Substitutions in a nanobody against an FMN-binding negative transcriptional regulator

The target, an FMN-binding negative transcriptional regulator: MGHVSNTSAAASLYVPRFNVMDPDAVRPFVESVATAQLVTVGEDGVPDATFLPVLWEDDRLVGHLARANAHWRRIVDGSPALAIVTGPDAYISPSWYATKAEHGKVVPTWNYSVVHLRGRVCVHDDAGWVRGLVTRLTDRHESPRDEPWAVSDAPADYIEKNLRPIVGVSLLVESVEAKAKLSQNRSDEDRSGVASGLADDGRDPSSLVIS

The starting binder, a nanobody (VHH) of 126 residues: QVQLVESGGALVQPGGSLRLSCAASGFLSAILIMRWYRQAPGKEREWVAAIIITNGSTTYEDSVKGRFTISRDDARNTVYLQMNSLKPEDTAVYYCAANQLIWDDEAGRYKVKDHWGQGTQVTVSS

In silico complex, binder last:
Amino acid sequence: MGHVSNTSAAASLYVPRFNVMDPDAVRPFVESVATAQLVTVGEDGVPDATFLPVLWEDDRLVGHLARANAHWRRIVDGSPALAIVTGPDAYISPSWYATKAEHGKVVPTWNYSVVHLRGRVCVHDDAGWVRGLVTRLTDRHESPRDEPWAVSDAPADYIEKNLRPIVGVSLLVESVEAKAKLSQNRSDEDRSGVASGLADDGRDPSSLVIS
Amino acid sequence: QVQLVESGGALVQPGGSLRLSCAASGFLSAILIMRWYRQAPGKEREWVAAIIITNGSTTYEDSVKGRFTISRDDARNTVYLQMNSLKPEDTAVYYCAANQLIWDDEAGRYKVKDHWGQGTQVTVSS
Repeated sequence: MGHVSNTSAAASLYVPRFNVMDPDAVRPFVESVATAQLVTVGEDGVPDATFLPVLWEDDRLVGHLARANAHWRRIVDGSPALAIVTGPDAYISPSWYATKAEHGKVVPTWNYSVVHLRGRVCVHDDAGWVRGLVTRLTDRHESPRDEPWAVSDAPADYIEKNLRPIVGVSLLVESVEAKAKLSQNRSDEDRSGVASGLADDGRDPSSLVIS
Repeated sequence: QVQLVESGGALVQPGGSLRLSCAASGFLSAILIMRWYRQAPGKEREWVAAIIITNGSTTYEDSVKGRFTISRDDARNTVYLQMNSLKPEDTAVYYCAANQLIWDDEAGRYKVKDHWGQGTQVTVSS
């Protein structure tokens, strides 16, 4: 048997040491964003991608696709796949750095957070599986509301009709590349300037610069 | 290296209660989920309960729902399984398991690693 590709040999997200996301923050980040681009490669070598809501449950990222979306038909069960979870991003002006006045050794950049979940993808064309997922997705997004809506609030036959046009997918998560580029390599003074500059630009600094 | 050590298994009469403990030690950063599994003689290992470490959410296998409770003591790095209304079919070796993100310097990424304890025997017999 030839060399089995270690998933470490696949293309990787470039993550400098200063930008490696705290491992305790990875799952909360994925849960907070709650959506991903699922990327798979079919037998013809051409990548397919679909944006979808996701849950990270146990060791799997789960979601569903429209049955009419041809993507699921091209998925080879158990094949390698990638889910990209993208947080906020922004341009960072060097004019926001306090050290510009000090020595001028400043350049522009972009701040952003992104997580790549890699592993093995499977399709779930099973009504029970899909019903369970839809229920958990609904509960996840309804639970913070004053009067949460539940799947059981609708007539059962109407729910079953609306489950037919969807297909489930799961990604068994084997590895994670997690980048938080948030000016971690800058002084407190520079980061304060970035936070002020972002706020002046109408952006929320709390997700775009580390405090 | 994470080490998981289960304790609290015993012989108990039907209807009785036990509390299992899973003490975690070693490098404990970024444990995502702690889980209990069980394996009865001649059967496949089956999932029992889970707790997501970051938010405290709990889930249970249907046959134990309402009878078993998983909980965590952060200060002691210990997860518990409180088992009430025990039945003979609950007889099994109970295992604690954890999923952890481990930084892999060579790959430049986190890898998901599973850790397992050695198990503790629960016997429900009249």

The site on the target combines helix residues (P23, D24, V26, R27, P28, E31), strand residues (W56 and V173 to E177) and loop residues (A9, V20 to D22, D58, D59). The nanobody meets it with its three binding loops, CDR1, CDR2 and CDR3. Numbering is sequential along each chain and follows no antibody scheme.

Every structure and outcome here is a computed view of the interface, not a laboratory measurement. Each trial makes one substitution in the current lead, the best design so far, and is judged against it.

1. In CDR1, binder A30 rests against target P23 and makes a backbone hydrogen bond to target D24. Does A30G weaken or strengthen the binder's grip?

Prediction: It greatly strengthens the modelled grip, and A30G is carried forward in the current lead. G30 keeps the hydrogen bond and gives up the P23 contact. Glycine allows backbone angles that alanine disfavors, so the loop may settle more comfortably against the helix.

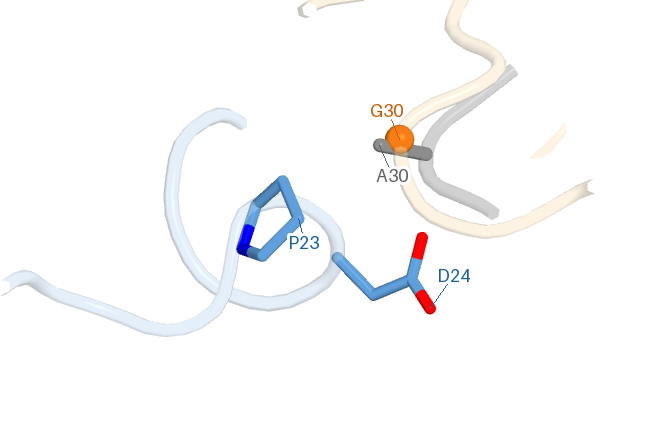
A30G beside target P23 and D24, with the old side chain gray, the new one orange and target residues blue, as in all the close-ups. Throughout, dashed lines are the polar contacts of just the one model drawn; the description keeps to bonds found in a majority of the models.

2. In CDR3, binder W103 lies against target V20. Is W103K a help, a hindrance or neither for binding?

Prediction: A large hindrance to computed binding, so W103 stays. The lysine finds no lasting contact with the target. A flexible, charged side chain is probably a poor replacement for a broad ring covering a hydrophobic valine.

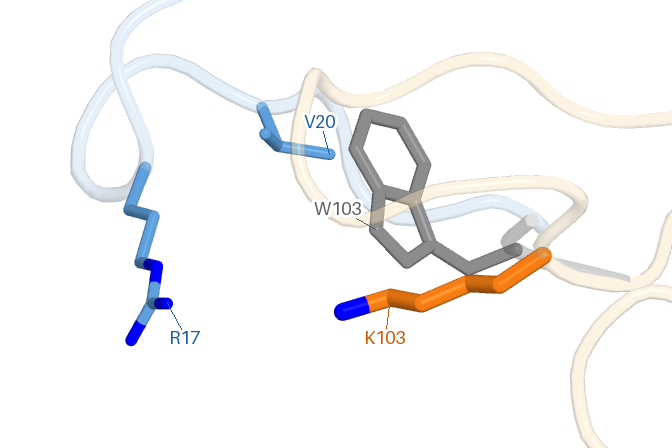
W103K with target R17 and V20.

3. Binder R109, in CDR3, touches target S175 and forms a salt bridge with E177, but also sits near the target's positively charged R118. What happens to binding with R109Y?

Prediction: Binding probably stays level, and the substitution is not kept. Y109 contacts target A11, S175 and E177 and hydrogen-bonds to the backbone of S8, while binder K111 leaves S175. The new contacts and the relief of charge repulsion may offset the lost salt bridge.

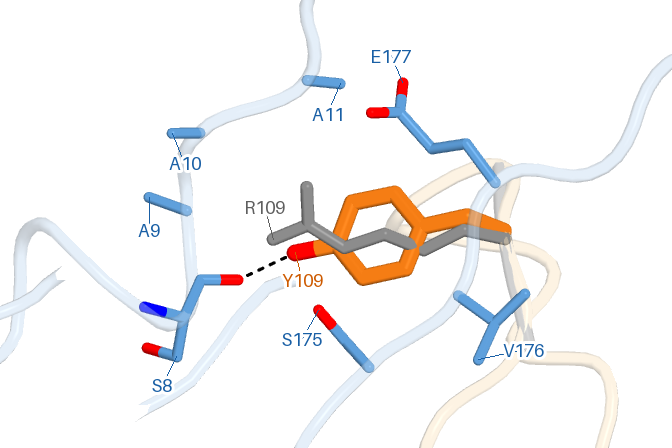
R109Y with target S8 to A11 and S175 to E177.

4. In CDR2, binder I52 leans on target R27. True or false: I52D would boost the predicted affinity.

Prediction: False; expected affinity stays level, and I52 remains. The aspartate forms a salt bridge with R27 but also lies near target E31, another negative charge. Attraction and repulsion may roughly cancel.

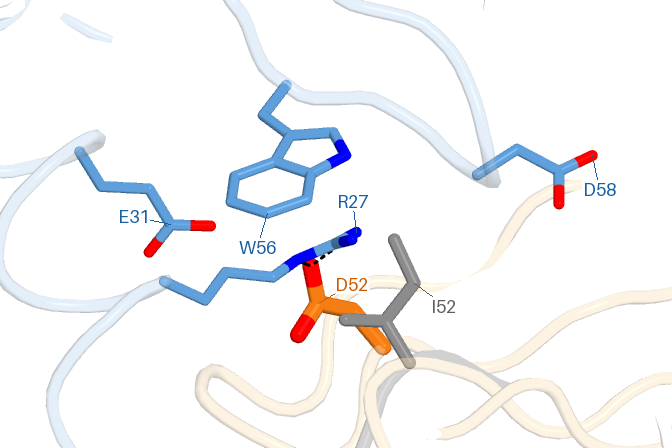
I52D with target R27, E31, W56 and D58.

5. Binder I31, in CDR1, only grazes target D24. How is binding affected by I31R?

Prediction: Negatively, as modelled, so I31 is retained. The arginine also just brushes D24, forming no salt bridge, and binder N55 loses its hydrogen bond to target E31. The cost may be indirect, through a shift in how the neighboring loops sit.

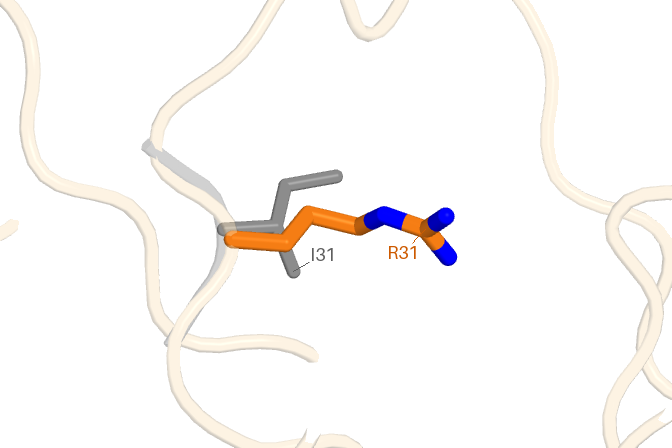
I31R, with no target residue close enough to be drawn.

6. Binder Y110, in CDR3, nestles among target V20, P23 and V176. It also hydrogen-bonds to the backbone of target M21 and pairs its own backbone with that of V176. Does Y110V weaken or strengthen the grip?

Prediction: It severely weakens the expected grip, and Y110 stays. The variant cannot be placed on the target with confidence, so its contacts are unknown. Valine is hydrophobic, but it is probably too short to fill the ring's space, and it has no hydroxyl to offer M21.

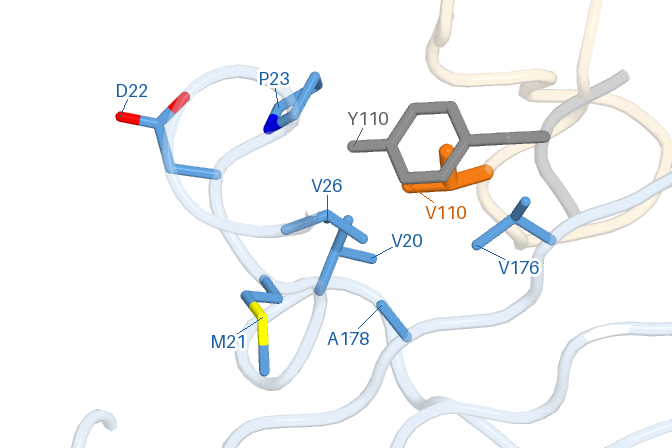
Y110V with target V20 to P23, V26, V176 and A178.

7. In the current lead, binder L32 of CDR1 makes only glancing contact with target R27 and W56. Is L32I a help, a hindrance or neither?

Prediction: A major hindrance to predicted binding, so L32 remains. Isoleucine actually sits more closely against R27 and W56, so the contacts do not explain the loss. One possibility is that branching next to the backbone disturbs the shape of CDR1.

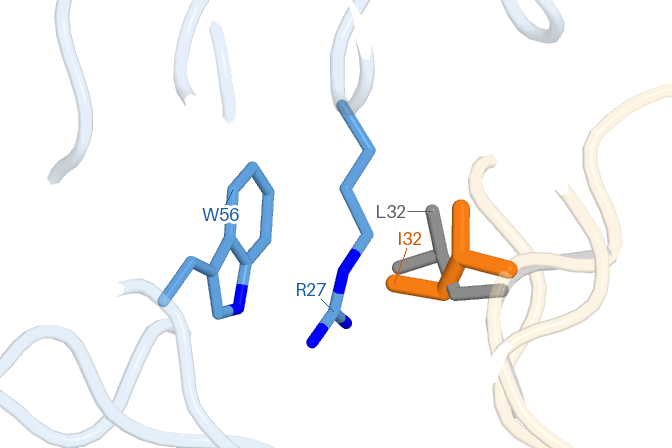
L32I with target R27 and W56.

8. The ring of binder W103 covers target V20. What happens to binding when the binder carries W103F?

Prediction: Binding is expected to stay level, and the current lead keeps W103. Phenylalanine holds the V20 contact and also reaches target R17. Set beside the lysine result, this suggests that the position needs a hydrophobic surface, which either aromatic ring can supply.

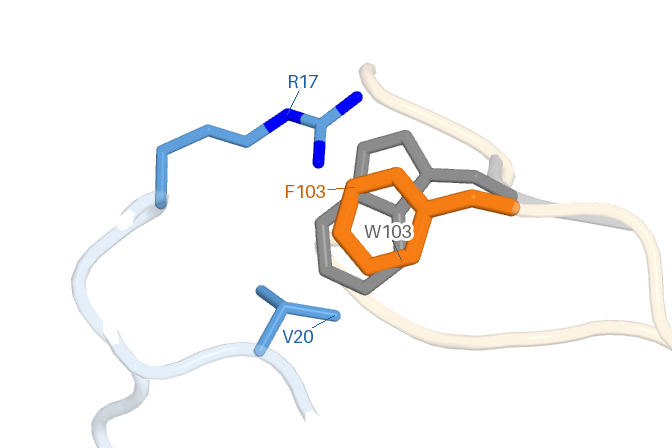
W103F with target R17 and V20.

9. Binder I33, in CDR1, sits against target D58. True or false: I33K would raise the predicted affinity.

Prediction: False; computed affinity goes down, and I33 stays. The lysine keeps the contact and adds a salt bridge with D58, so the contacts alone do not account for the drop. The bridge may not repay the cost of stripping water from a lysine close to binder R35, which already pairs with D58.

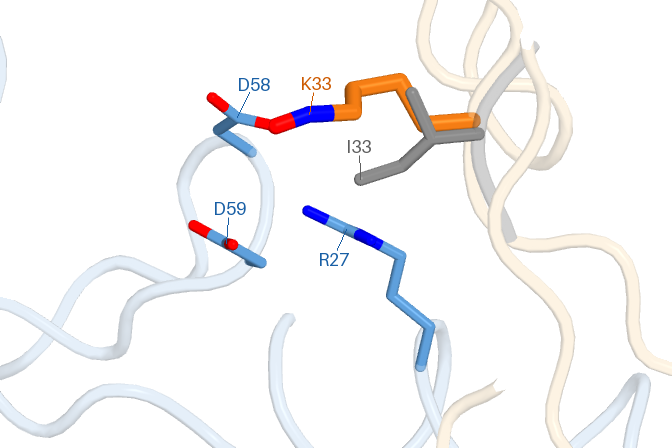
I33K with target R27, D58 and D59.

10. Binder Y110 spans target V20, P23 and V176, with hydrogen bonds to the backbones of M21 and V176. How is binding affected by Y110R?

Prediction: Very negatively, as computed, and Y110 is retained. No reliable binding arrangement emerges for this variant. Arginine has the length and hydrogen-bond donors that valine lacks, yet it too falls far short, which suggests that this nonpolar patch favors a large, uncharged ring.

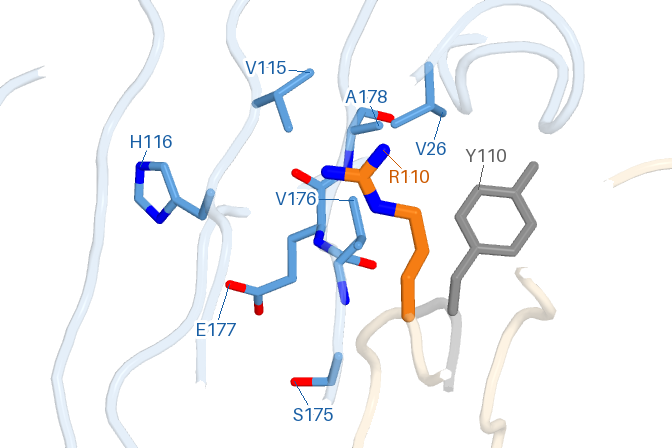
Y110R, laid onto the earlier design's pose, with target V26, V115, H116 and S175 to A178.

11. Binder E106, in CDR3, has no persistent contact with the target. Does E106Y weaken or strengthen the grip?

Prediction: Neither; the modelled grip is essentially unchanged, and E106 remains. The tyrosine finds no steady partner either. The position probably lies outside the working interface, where trading a charge for a ring matters little.

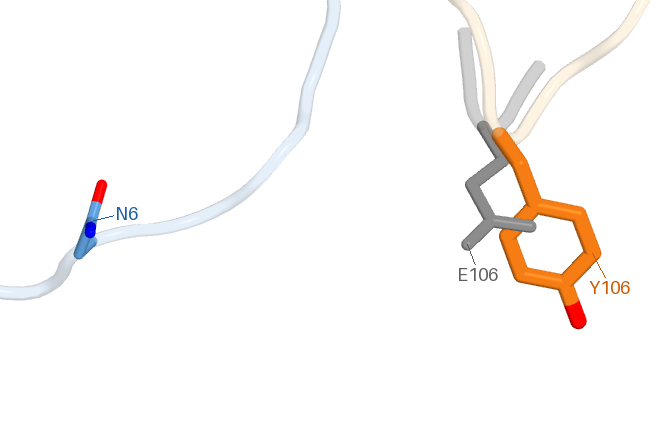
E106Y with target N6.

12. In CDR2, binder T54 rests on target P28. Is T54I a help, a hindrance or neither?

Prediction: A large hindrance to expected binding, so the substitution is dropped. Isoleucine still touches P28, but the hydrogen bond from binder N55 to target E31 disappears. A bulkier side chain with no hydroxyl may crowd this polar stretch of helix and displace its neighbor.

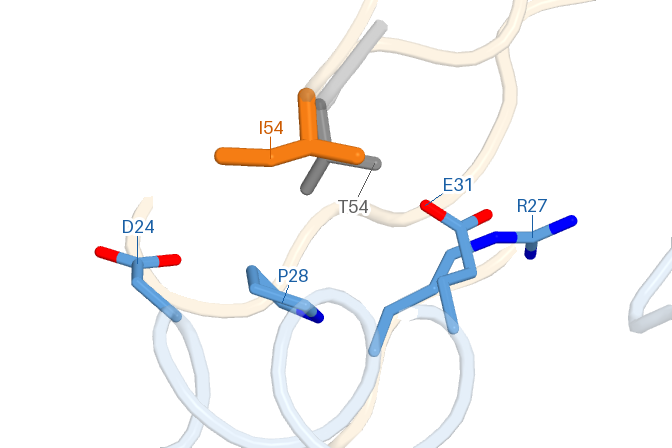
T54I with target D24, R27, P28 and E31.

13. Binder R109 lies along target S175 and pairs with E177, close to the like charge of target R118. What happens to binding with R109P?

Prediction: Binding is expected to deteriorate sharply, and R109 stays. The variant's position on the target is uncertain. Since tyrosine is tolerated here, losing the charge is unlikely to be the whole cause. Proline restricts the backbone and may distort the segment in which binder Y110 and V112 pair with the target strand.

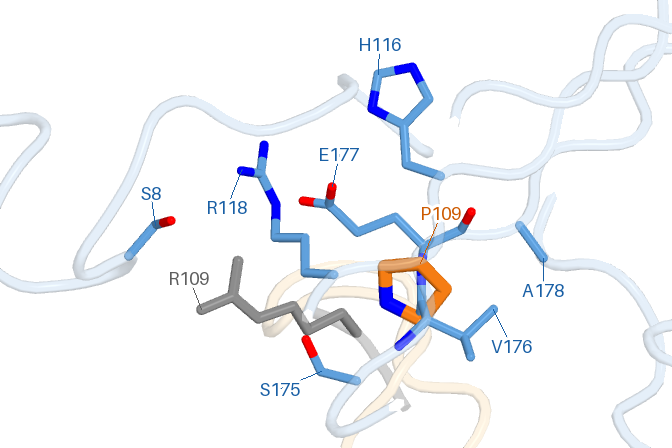
R109P, laid onto the earlier design's pose, with target S8, H116, R118 and S175 to A178.

14. Binder L32 lightly brushes target R27 and W56. True or false: L32V would boost the predicted affinity.

Prediction: False; modelled affinity falls steeply, and L32 is retained. Valine presses against R27, while binder N55 loses its hydrogen bond to target E31. Both valine and isoleucine branch at the beta carbon, whereas leucine branches farther out, which supports the idea that leucine's shape helps to organize the loop.

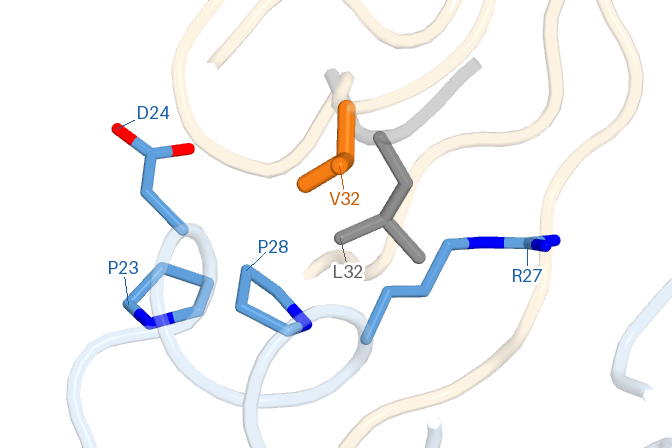
L32V, with the old binder laid onto the new pose, beside target P23, D24, R27 and P28.

15. Binder T54 meets the target helix at P28. How is binding affected by T54S?

Prediction: Positively, as modelled, and T54S joins A30G in the current lead. Serine keeps the P28 contact, adds one with target R27 and hydrogen-bonds to target E31. Shedding threonine's methyl group probably lets the hydroxyl approach the helix, which fits the poor result with the larger, nonpolar isoleucine.

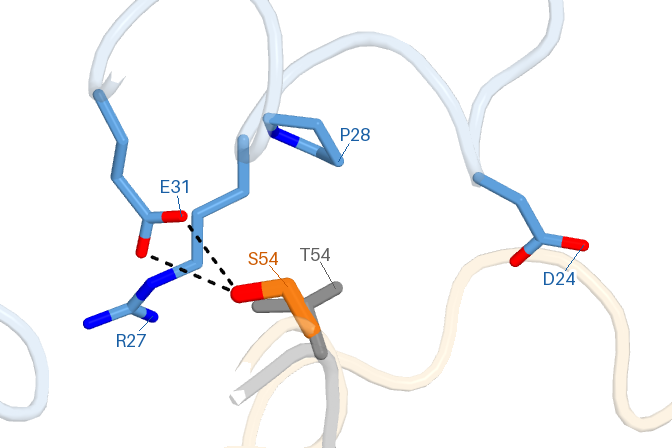
T54S with target D24, R27, P28 and E31.

16. Binder K111, in CDR3, lies against target S175. Does K111D weaken or strengthen the grip?

Prediction: It strengthens the computed grip, and K111D is carried forward. The aspartate only skims target E174 and S175. Binder R109 no longer sits near target R118, but it also loses its S175 contact and its salt bridge with E177. Relief of repulsion from R118 may contribute, although the contacts do not clearly explain the gain.

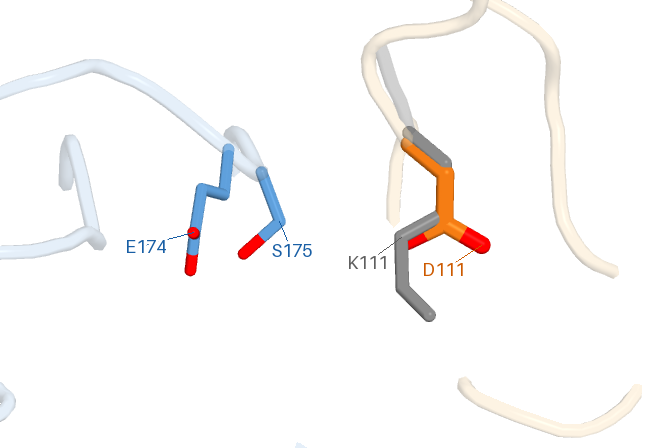
K111D with target E174 and S175.

17. In the current lead, binder R35 of CDR1 forms salt bridges with target D58 and D59. Is R35N a help, a hindrance or neither?

Prediction: A severe hindrance to predicted binding, so R35 stays. Asparagine scarcely reaches D58. Binder I33 also loses contact with target D59, and binder S54 with target R27. A short, neutral side chain probably cannot hold this acidic loop, and the loosening seems to spread to CDR2.

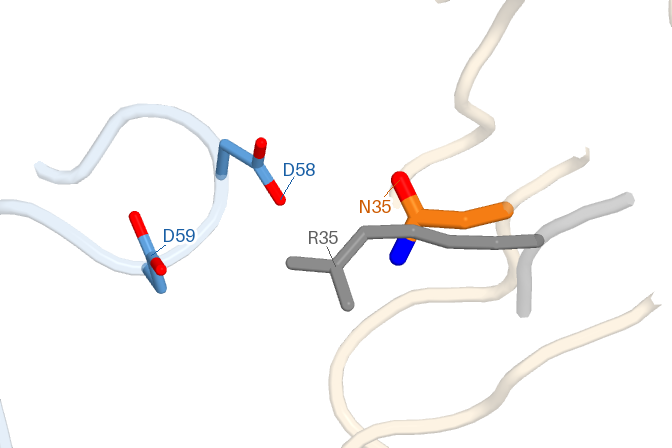
R35N with target D58 and D59.

The best design overall carries A30G/T54S/K111D. It is predicted to bind far better than the start, and its interface is modelled with confidence.

Its sequence: QVQLVESGGALVQPGGSLRLSCAASGFLSGILIMRWYRQAPGKEREWVAAIIISNGSTTYEDSVKGRFTISRDDARNTVYLQMNSLKPEDTAVYYCAANQLIWDDEAGRYDVKDHWGQGTQVTVSS

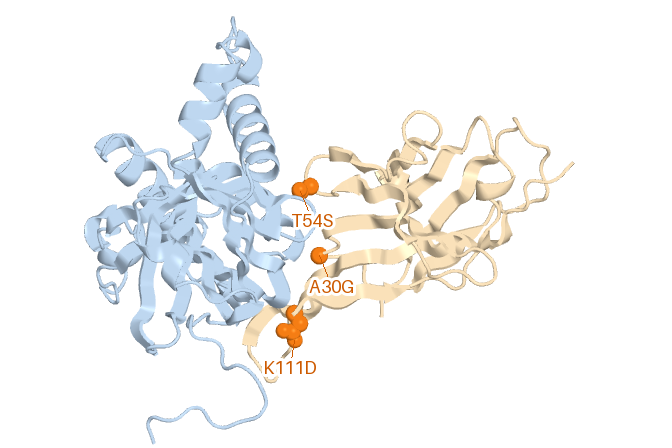
The whole final complex, with the target pale blue, the binder pale orange and the side chains that differ from the start as orange spheres.

Against this target, the predictions favor a CDR3 that runs along the target strand, with binder Y110 and V112 pairing backbone to backbone with target V176 and E174. Position 110 does best with tyrosine, whose ring lies among target V20, P23 and V176. Binder position 103 accepts either tryptophan or phenylalanine over V20. Binder L101 adds hydrophobic contact with target P23, V26 and V176, although neither it nor V112 is varied here. Aspartate is preferred to lysine at binder position 111, while 106 and 109 each tolerate tyrosine.

In CDR1 and CDR2, the predictions favor small residues facing the helix: glycine at 30, and serine at 54, which joins binder N55 in hydrogen bonding to target E31. They also favor leucine at 32, isoleucine at 31 and 33, and the long, positive arginine at 35 to engage target D58 and D59. Binder position 52 can meet target R27 with either isoleucine or aspartate.

The binder changes that the predictions disfavor are valine or arginine at 110, lysine at 103, proline at 109, beta-branched residues at 32, nonpolar bulk at 54 and a short, neutral residue at 35. They also disfavor added positive charge at 31 or 33, even though an acidic target residue lies near each.